The target is a DUF2493 domain-containing protein from Eubacteriales, and the sequence used here may be just one domain of it.

Target sequence: MRVAVVGSRQCGDLDFFKIKQNLPEDCTEIVSGGAQGVDTLAKKCAEEYGYRYTEFLPDYATHGRTAPLVRNRLIVDHSDFVLAFWDYKSNGTRSTLAYALEQDKPVKIILL

Starting binder, an 87-residue minibinder: SDEERRRRLRRAIRAAQRALDDPESTEAEVDRLAKELIGELEKVEEPTQRSLAATLIVLPDAAKRFPGLDVSGYFRVAERKVEKANQ

The predicted pose of the binder on its target:
């Protein structure tokens, strides 16, 4: 199972063990956006526990100001499940969750 | 049955989403629908993660559209349900 790990750039005391604890048992790959915060912890989680790691960076040359939005949709489209660590403030995480629901992807939310 | 309660919750969520998508909706109408949604959520023993996520999106969207609308009480109910679901 490919798991998108998304979340806020401000993630407080979250560590990558908390990410591991909330991954589905059949997780084989972590998909992330390469940003600060939760995305960085997702990369560390994949490295520590041996998951495949796929990263989508924003392509500003192609998409201009919408690059983060397009990148977030690629993350969801590449994934079977969306695990979100959300501080209730991040609009990027909110819009990614909304897209995941529109695409009928399973989701799980951990509030920060 | 909890399945019937989950179906009522889904209908309440869709009604709130439609109201938020309708530019003619009023603050009072959106508040009424948010209150109904939260009332249905409180009745559900095991809400789905999908319904929890949709609720968590609707509430800040309502407050963003109507800054005078206080959704803090509704949000606290949703938070408790998320925390219970994640135990």

The site on the target spans a helix (R94, L97, A98, L101), a strand (V107 to L111) and loops bearing Y88 and D104. The binder meets it with helices 3 and 4. All structures and effects described here come from a model's assessment of the predicted interface, not from measurement. Each variant is made from, and compared with, the baseline: the best design so far.

## Variant 1: K43R and E83R

Neither K43, in binder helix 2, nor E83, in helix 4, touches the target consistently. With arginine at both positions, predicted binding is stronger, and this becomes the baseline. R83 hydrogen-bonds to the backbone of target L111, and binder L56 gains packing and a backbone hydrogen bond with target Y88. R43 makes no lasting contact, but this variant cannot separate the mutations' effects.

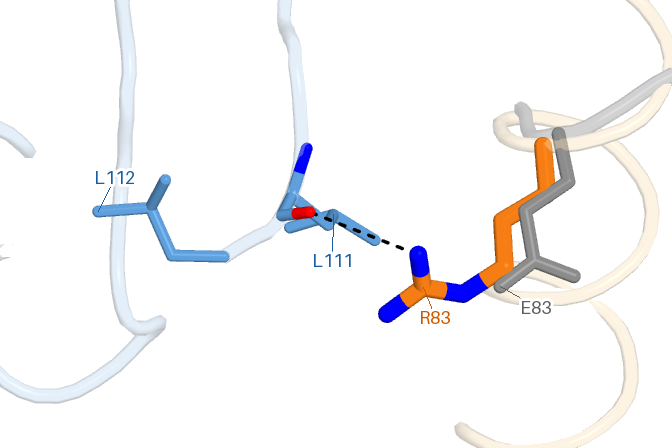
E83R beside target L111 and L112, with the old side chain gray, the new one orange and target residues blue. Each close-up shows one of several predicted models, with close polar atoms joined by dashes; a bond that most other predictions lack is treated as absent in the text.

## Variant 2: Q49R and A53L

In helix 3, Q49 lies against target K108 and hydrogen-bonds to the I109 backbone, while A53 touches target L101 and I109. The pair brings a large predicted loss. L53 adds contact with target L97 and V107, but R49 loses the hydrogen bond and puts positive charge near target K108. Repulsion is plausible, though neither mutation is isolated.

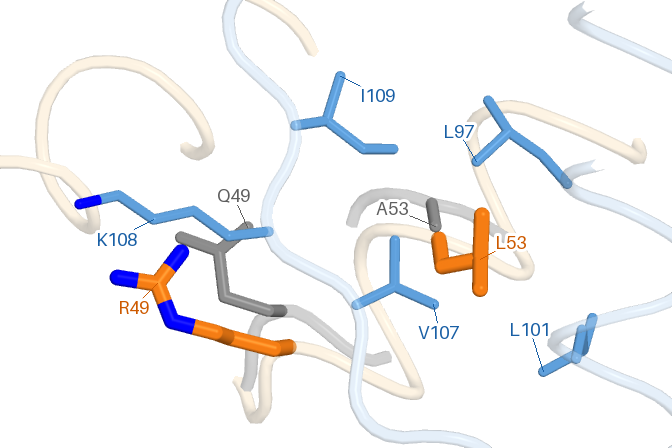
A53L and Q49R with target L97, L101, V107, K108 and I109.

## Variant 3: L56A and F75Y

L56, in helix 3, rests on target Y88, I109 and L111, and F75, in helix 4, also meets Y88. This variant is a poorer predicted binder. Y75 keeps its contact, while A56 touches target W86 and Y88 but no longer I109 or L111. Lost hydrophobic packing may be responsible, as may the added hydroxyl.

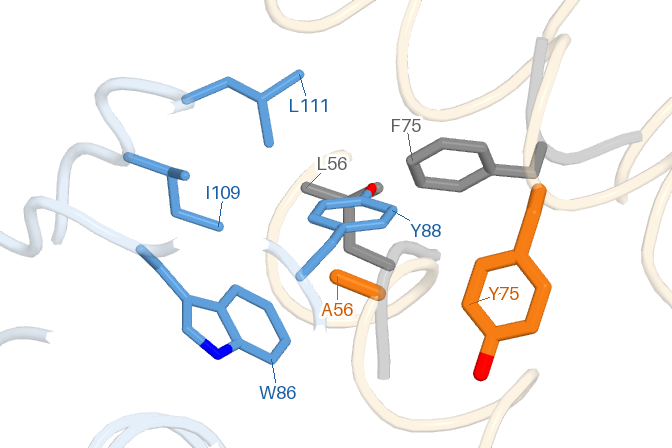
L56A and F75Y with target W86, Y88, I109 and L111.

## Variant 4: L56F

The same leucine, bridging target Y88, I109 and L111, now becomes aromatic. Predicted binding is weaker. F56 touches target W86, Y88 and L111, but loses I109 and the backbone hydrogen bond to Y88. Alanine loses these too, suggesting that leucine's shape suits this spot.

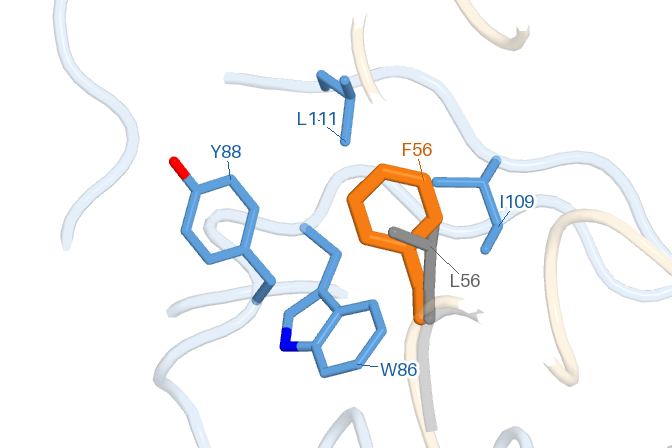
L56F with target W86, Y88, I109 and L111.

## Variant 5: I57V

I57, in helix 3, sits against L97 and A98 on the target helix. Shortening it by one carbon is expected to enhance affinity, and V57 is carried forward. Valine only grazes target R94, L97, A98 and L101. No substantial new contact explains the gain; perhaps the smaller side chain relieves crowding.

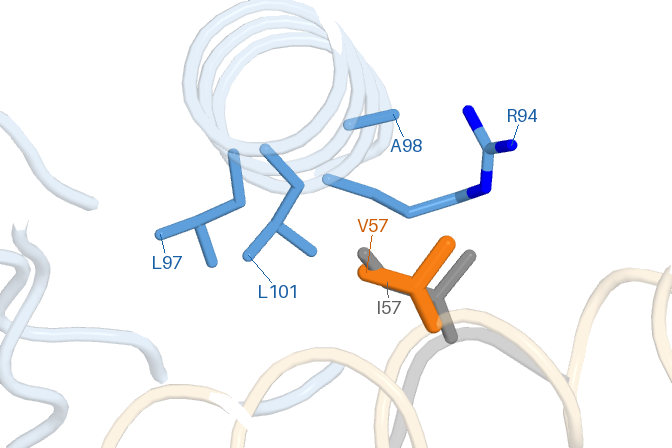
I57V with target R94, L97, A98 and L101.

## Variant 6: L59E

L59, in helix 3, just brushes target Y88. Glutamate makes predicted binding much weaker, and the model cannot place the binder reliably. So light a contact does not explain this, though a charge here might disturb the binder's own packing.

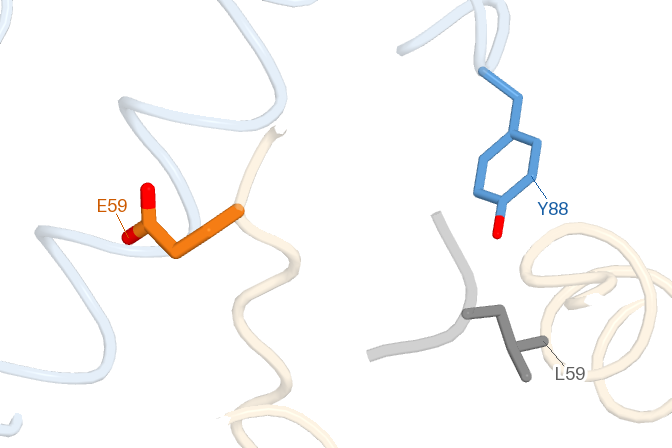
L59E near target Y88, with the variant laid onto the earlier design's pose.

## Variant 7: R83E

R83 now leans on target L111 as well as hydrogen-bonding to its backbone. Restoring the original glutamate is expected to reduce affinity sharply. E83 has no persistent target contact, and binder L56 loses its hydrogen bond to target Y88. This isolates position 83: arginine probably helps by reaching the strand with a hydrogen-bond donor, which glutamate's side chain lacks.

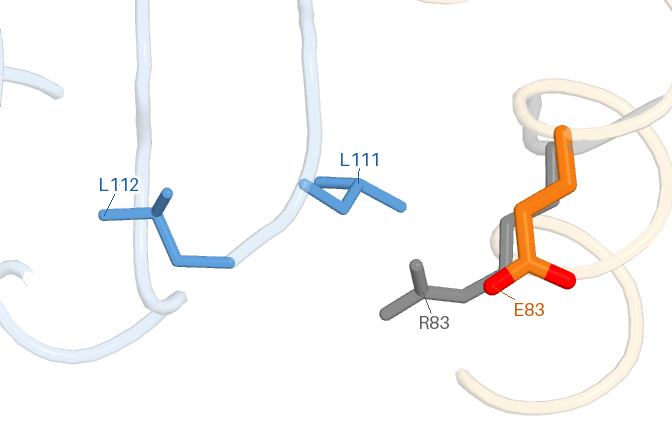
R83E with target L111 and L112.

## Variant 8: A53L and V82R

A53 touches target L101 and I109, and V82, in helix 4, touches target L111. The result is a far poorer predicted binder, with no trustworthy placement on the target. A charge at the hydrophobic position 82 is one possible cause, but L53 may contribute.

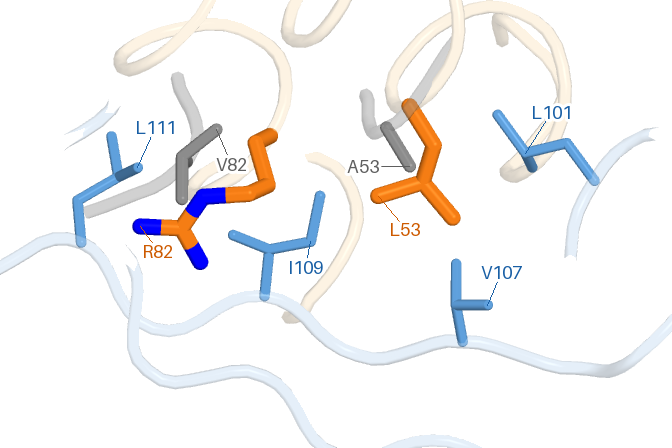
A53L and V82R with target L101, V107, I109 and L111.

## Variant 9: F75L

In this baseline, F75 reaches both target Y88 and L111. Leucine gives a predicted loss. L75 keeps only Y88, and binder L56 loses its hold on target Y88 and L111. The larger ring seems to support this whole hydrophobic cluster.

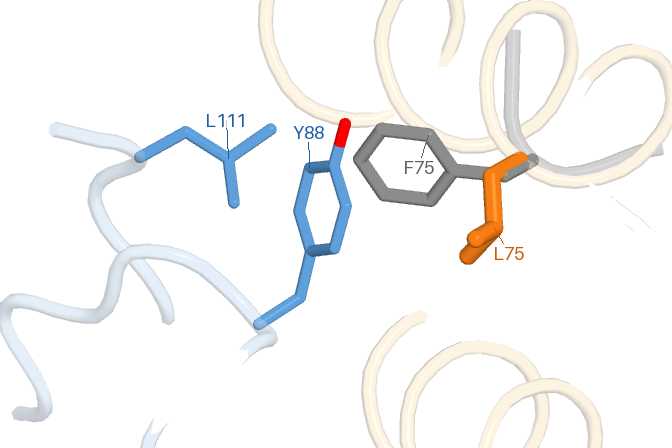
F75L with target Y88 and L111.

## Variant 10: A53M and V57Q

A53 contacts target L101 and I109, while V57, a turn along helix 3, skims the target helix. Predicted binding is far weaker. Both new side chains reach target W86 and R94, but the binder shifts, and its D61 loses a salt bridge to target R94. Together, the longer side chains may not fit the original arrangement.

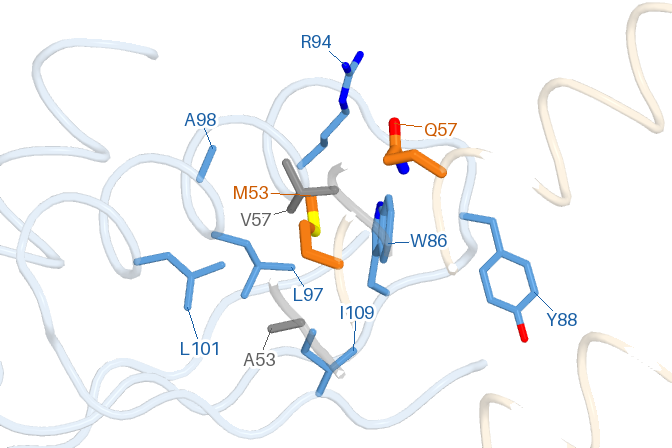
A53M and V57Q with target W86, Y88, R94, L97, A98, L101 and I109.

## Variant 11: V57D

V57 lies lightly against target R94, L97, A98 and L101. Aspartate causes a large predicted loss and leaves the binding geometry uncertain. Despite the nearby arginine, this patch is mostly nonpolar, so stripping water from a carboxylate here is probably costly.

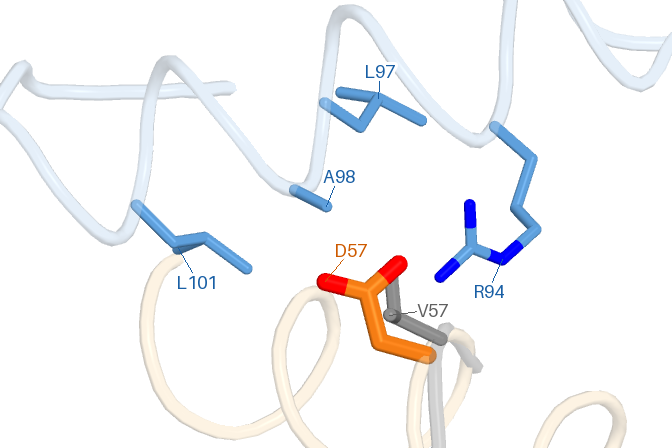
V57D near target R94, L97, A98 and L101, with the variant laid onto the earlier design's pose.

## Variant 12: P60Y

P60, in helix 3, touches target Y88. Tyrosine makes a better predicted binder and joins the baseline. Y60 nestles against target W86, Y88, K89 and R94, makes a backbone hydrogen bond with Y88, and hydrogen-bonds to the backbones of K89 and N91. Binder K64 also gains a hydrogen bond to target N91.

Tyrosine offers a broad ring, a hydroxyl and the backbone NH that proline lacks, which probably explains the gain. Binder R83 loses its hydrogen bond to target L111, so that bond appears dispensable in this setting.

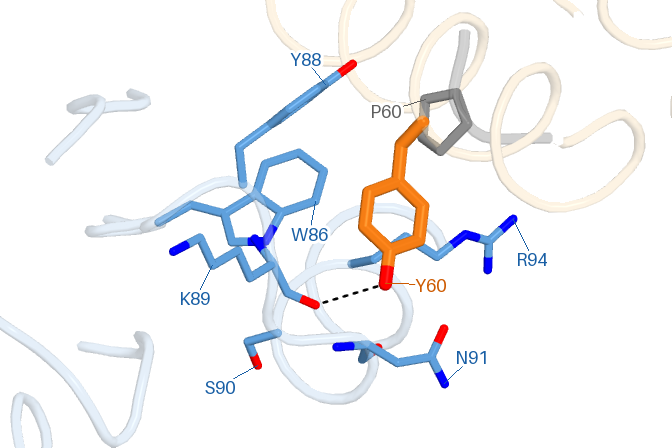
P60Y with target W86, Y88, K89, S90, N91 and R94.

## Variant 13: Q49F

Q49 still touches target K108 and hydrogen-bonds to the I109 backbone. With phenylalanine, predicted binding is about the same, and the baseline keeps Q49. F49 gives up the bond but lies against target V107 and K108, so packing may compensate.

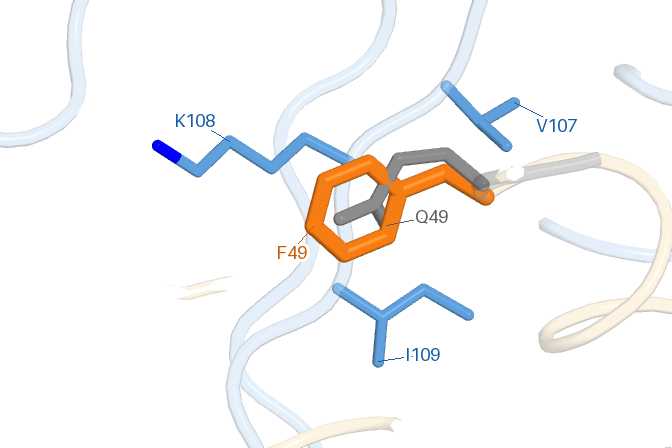
Q49F with target V107, K108 and I109.

## Variant 14: A53I

A53 now sits against target L97 and L101. Isoleucine leaves expected affinity essentially unchanged and is not adopted. I53 adds target V107 and I109, while binder V57 loses target L97, possibly an even trade. Some extra bulk evidently fits here, so size alone is a doubtful explanation for the earlier paired losses.

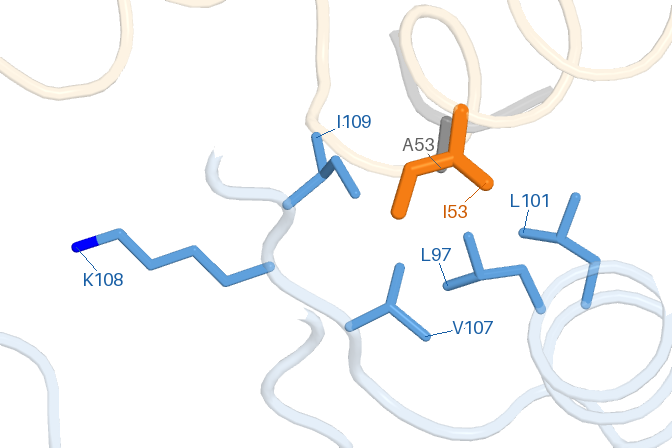
A53I with target L97, L101, V107, K108 and I109.

## Variant 15: V82K

V82 rests on target I109 and L111. Lysine is expected to reduce affinity greatly. K82 still touches target I109 and hydrogen-bonds to its backbone, but leaves L111, and binder Q49 loses its contacts with the strand. The new bond apparently cannot repay the disruption of putting a charge in a hydrophobic spot.

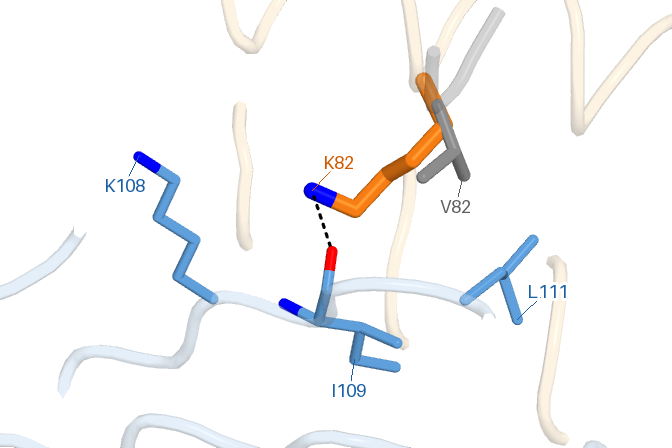
V82K with target K108, I109 and L111.

## Variant 16: R76E

R76, in helix 4, has no regular partner on the target. Reversing its charge makes little difference to predicted binding, and the baseline stands. E76 is equally unengaged, which probably explains the tolerance.

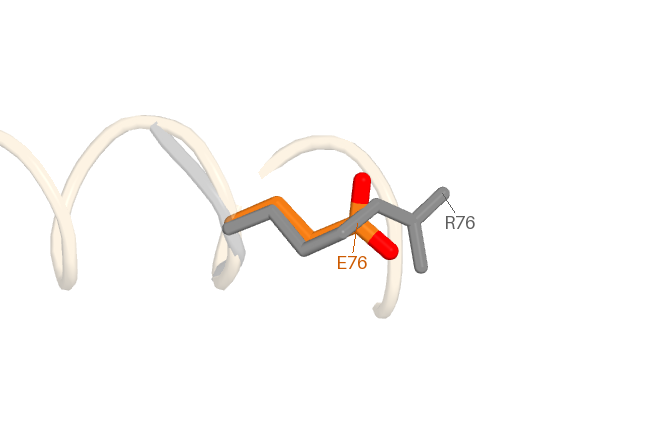
R76E, with no target residue near enough to draw.

## Variant 17: Y60D and N86I

Y60 engages the target region from W86 to R94, while binder N86, in helix 4, touches target I110 and hydrogen-bonds to the I109 backbone. The predicted loss is large, and no dependable bound arrangement emerges. Losing the aromatic ring, the hydrogen-bonding amide or both could be responsible.

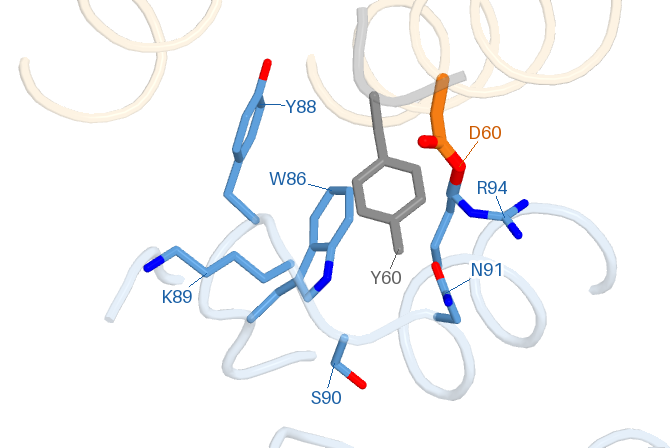
Y60D with target W86, Y88, K89, S90, N91 and R94.

## The final design

The best design is variant 12, carrying K43R, I57V, P60Y and E83R. It is a far better predicted binder than the start, and its interface is modelled with confidence.

Final sequence: SDEERRRRLRRAIRAAQRALDDPESTEAEVDRLAKELIGELERVEEPTQRSLAATLVVLYDAAKRFPGLDVSGYFRVAERKVRKANQ

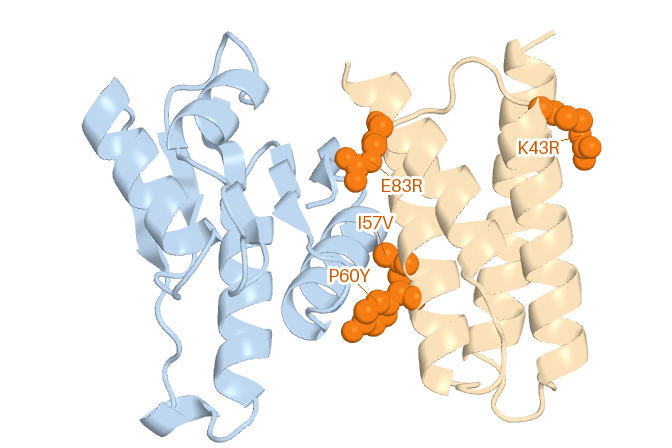
The final complex, with the target pale blue, the binder pale orange and side chains that differ from the start as orange spheres.

## What the target wants

On binder helix 3, the predictions favor tyrosine at 60 against the target's Y88 loop, leucine at 56 between loop and strand, and a compact, nonpolar valine at 57. Position 53 accepts alanine or isoleucine, and 49 glutamine or phenylalanine. On helix 4, they favor phenylalanine at 75 and valine at 82 around target L111, and arginine over glutamate at 83.

The modelled interface also retains salt bridges from binder R50 to target D104 and binder D61 to target R94, plus binder N86's hydrogen bond to the strand, though none of these positions is tested alone.

The predictions argue against acidic residues at 57 and 59, positive charge at 82 and possibly 49, and lengthening 53 and 57 together. Overall, they favor well-fitted hydrophobic side chains flanked by hydrogen bonds to the target's backbone.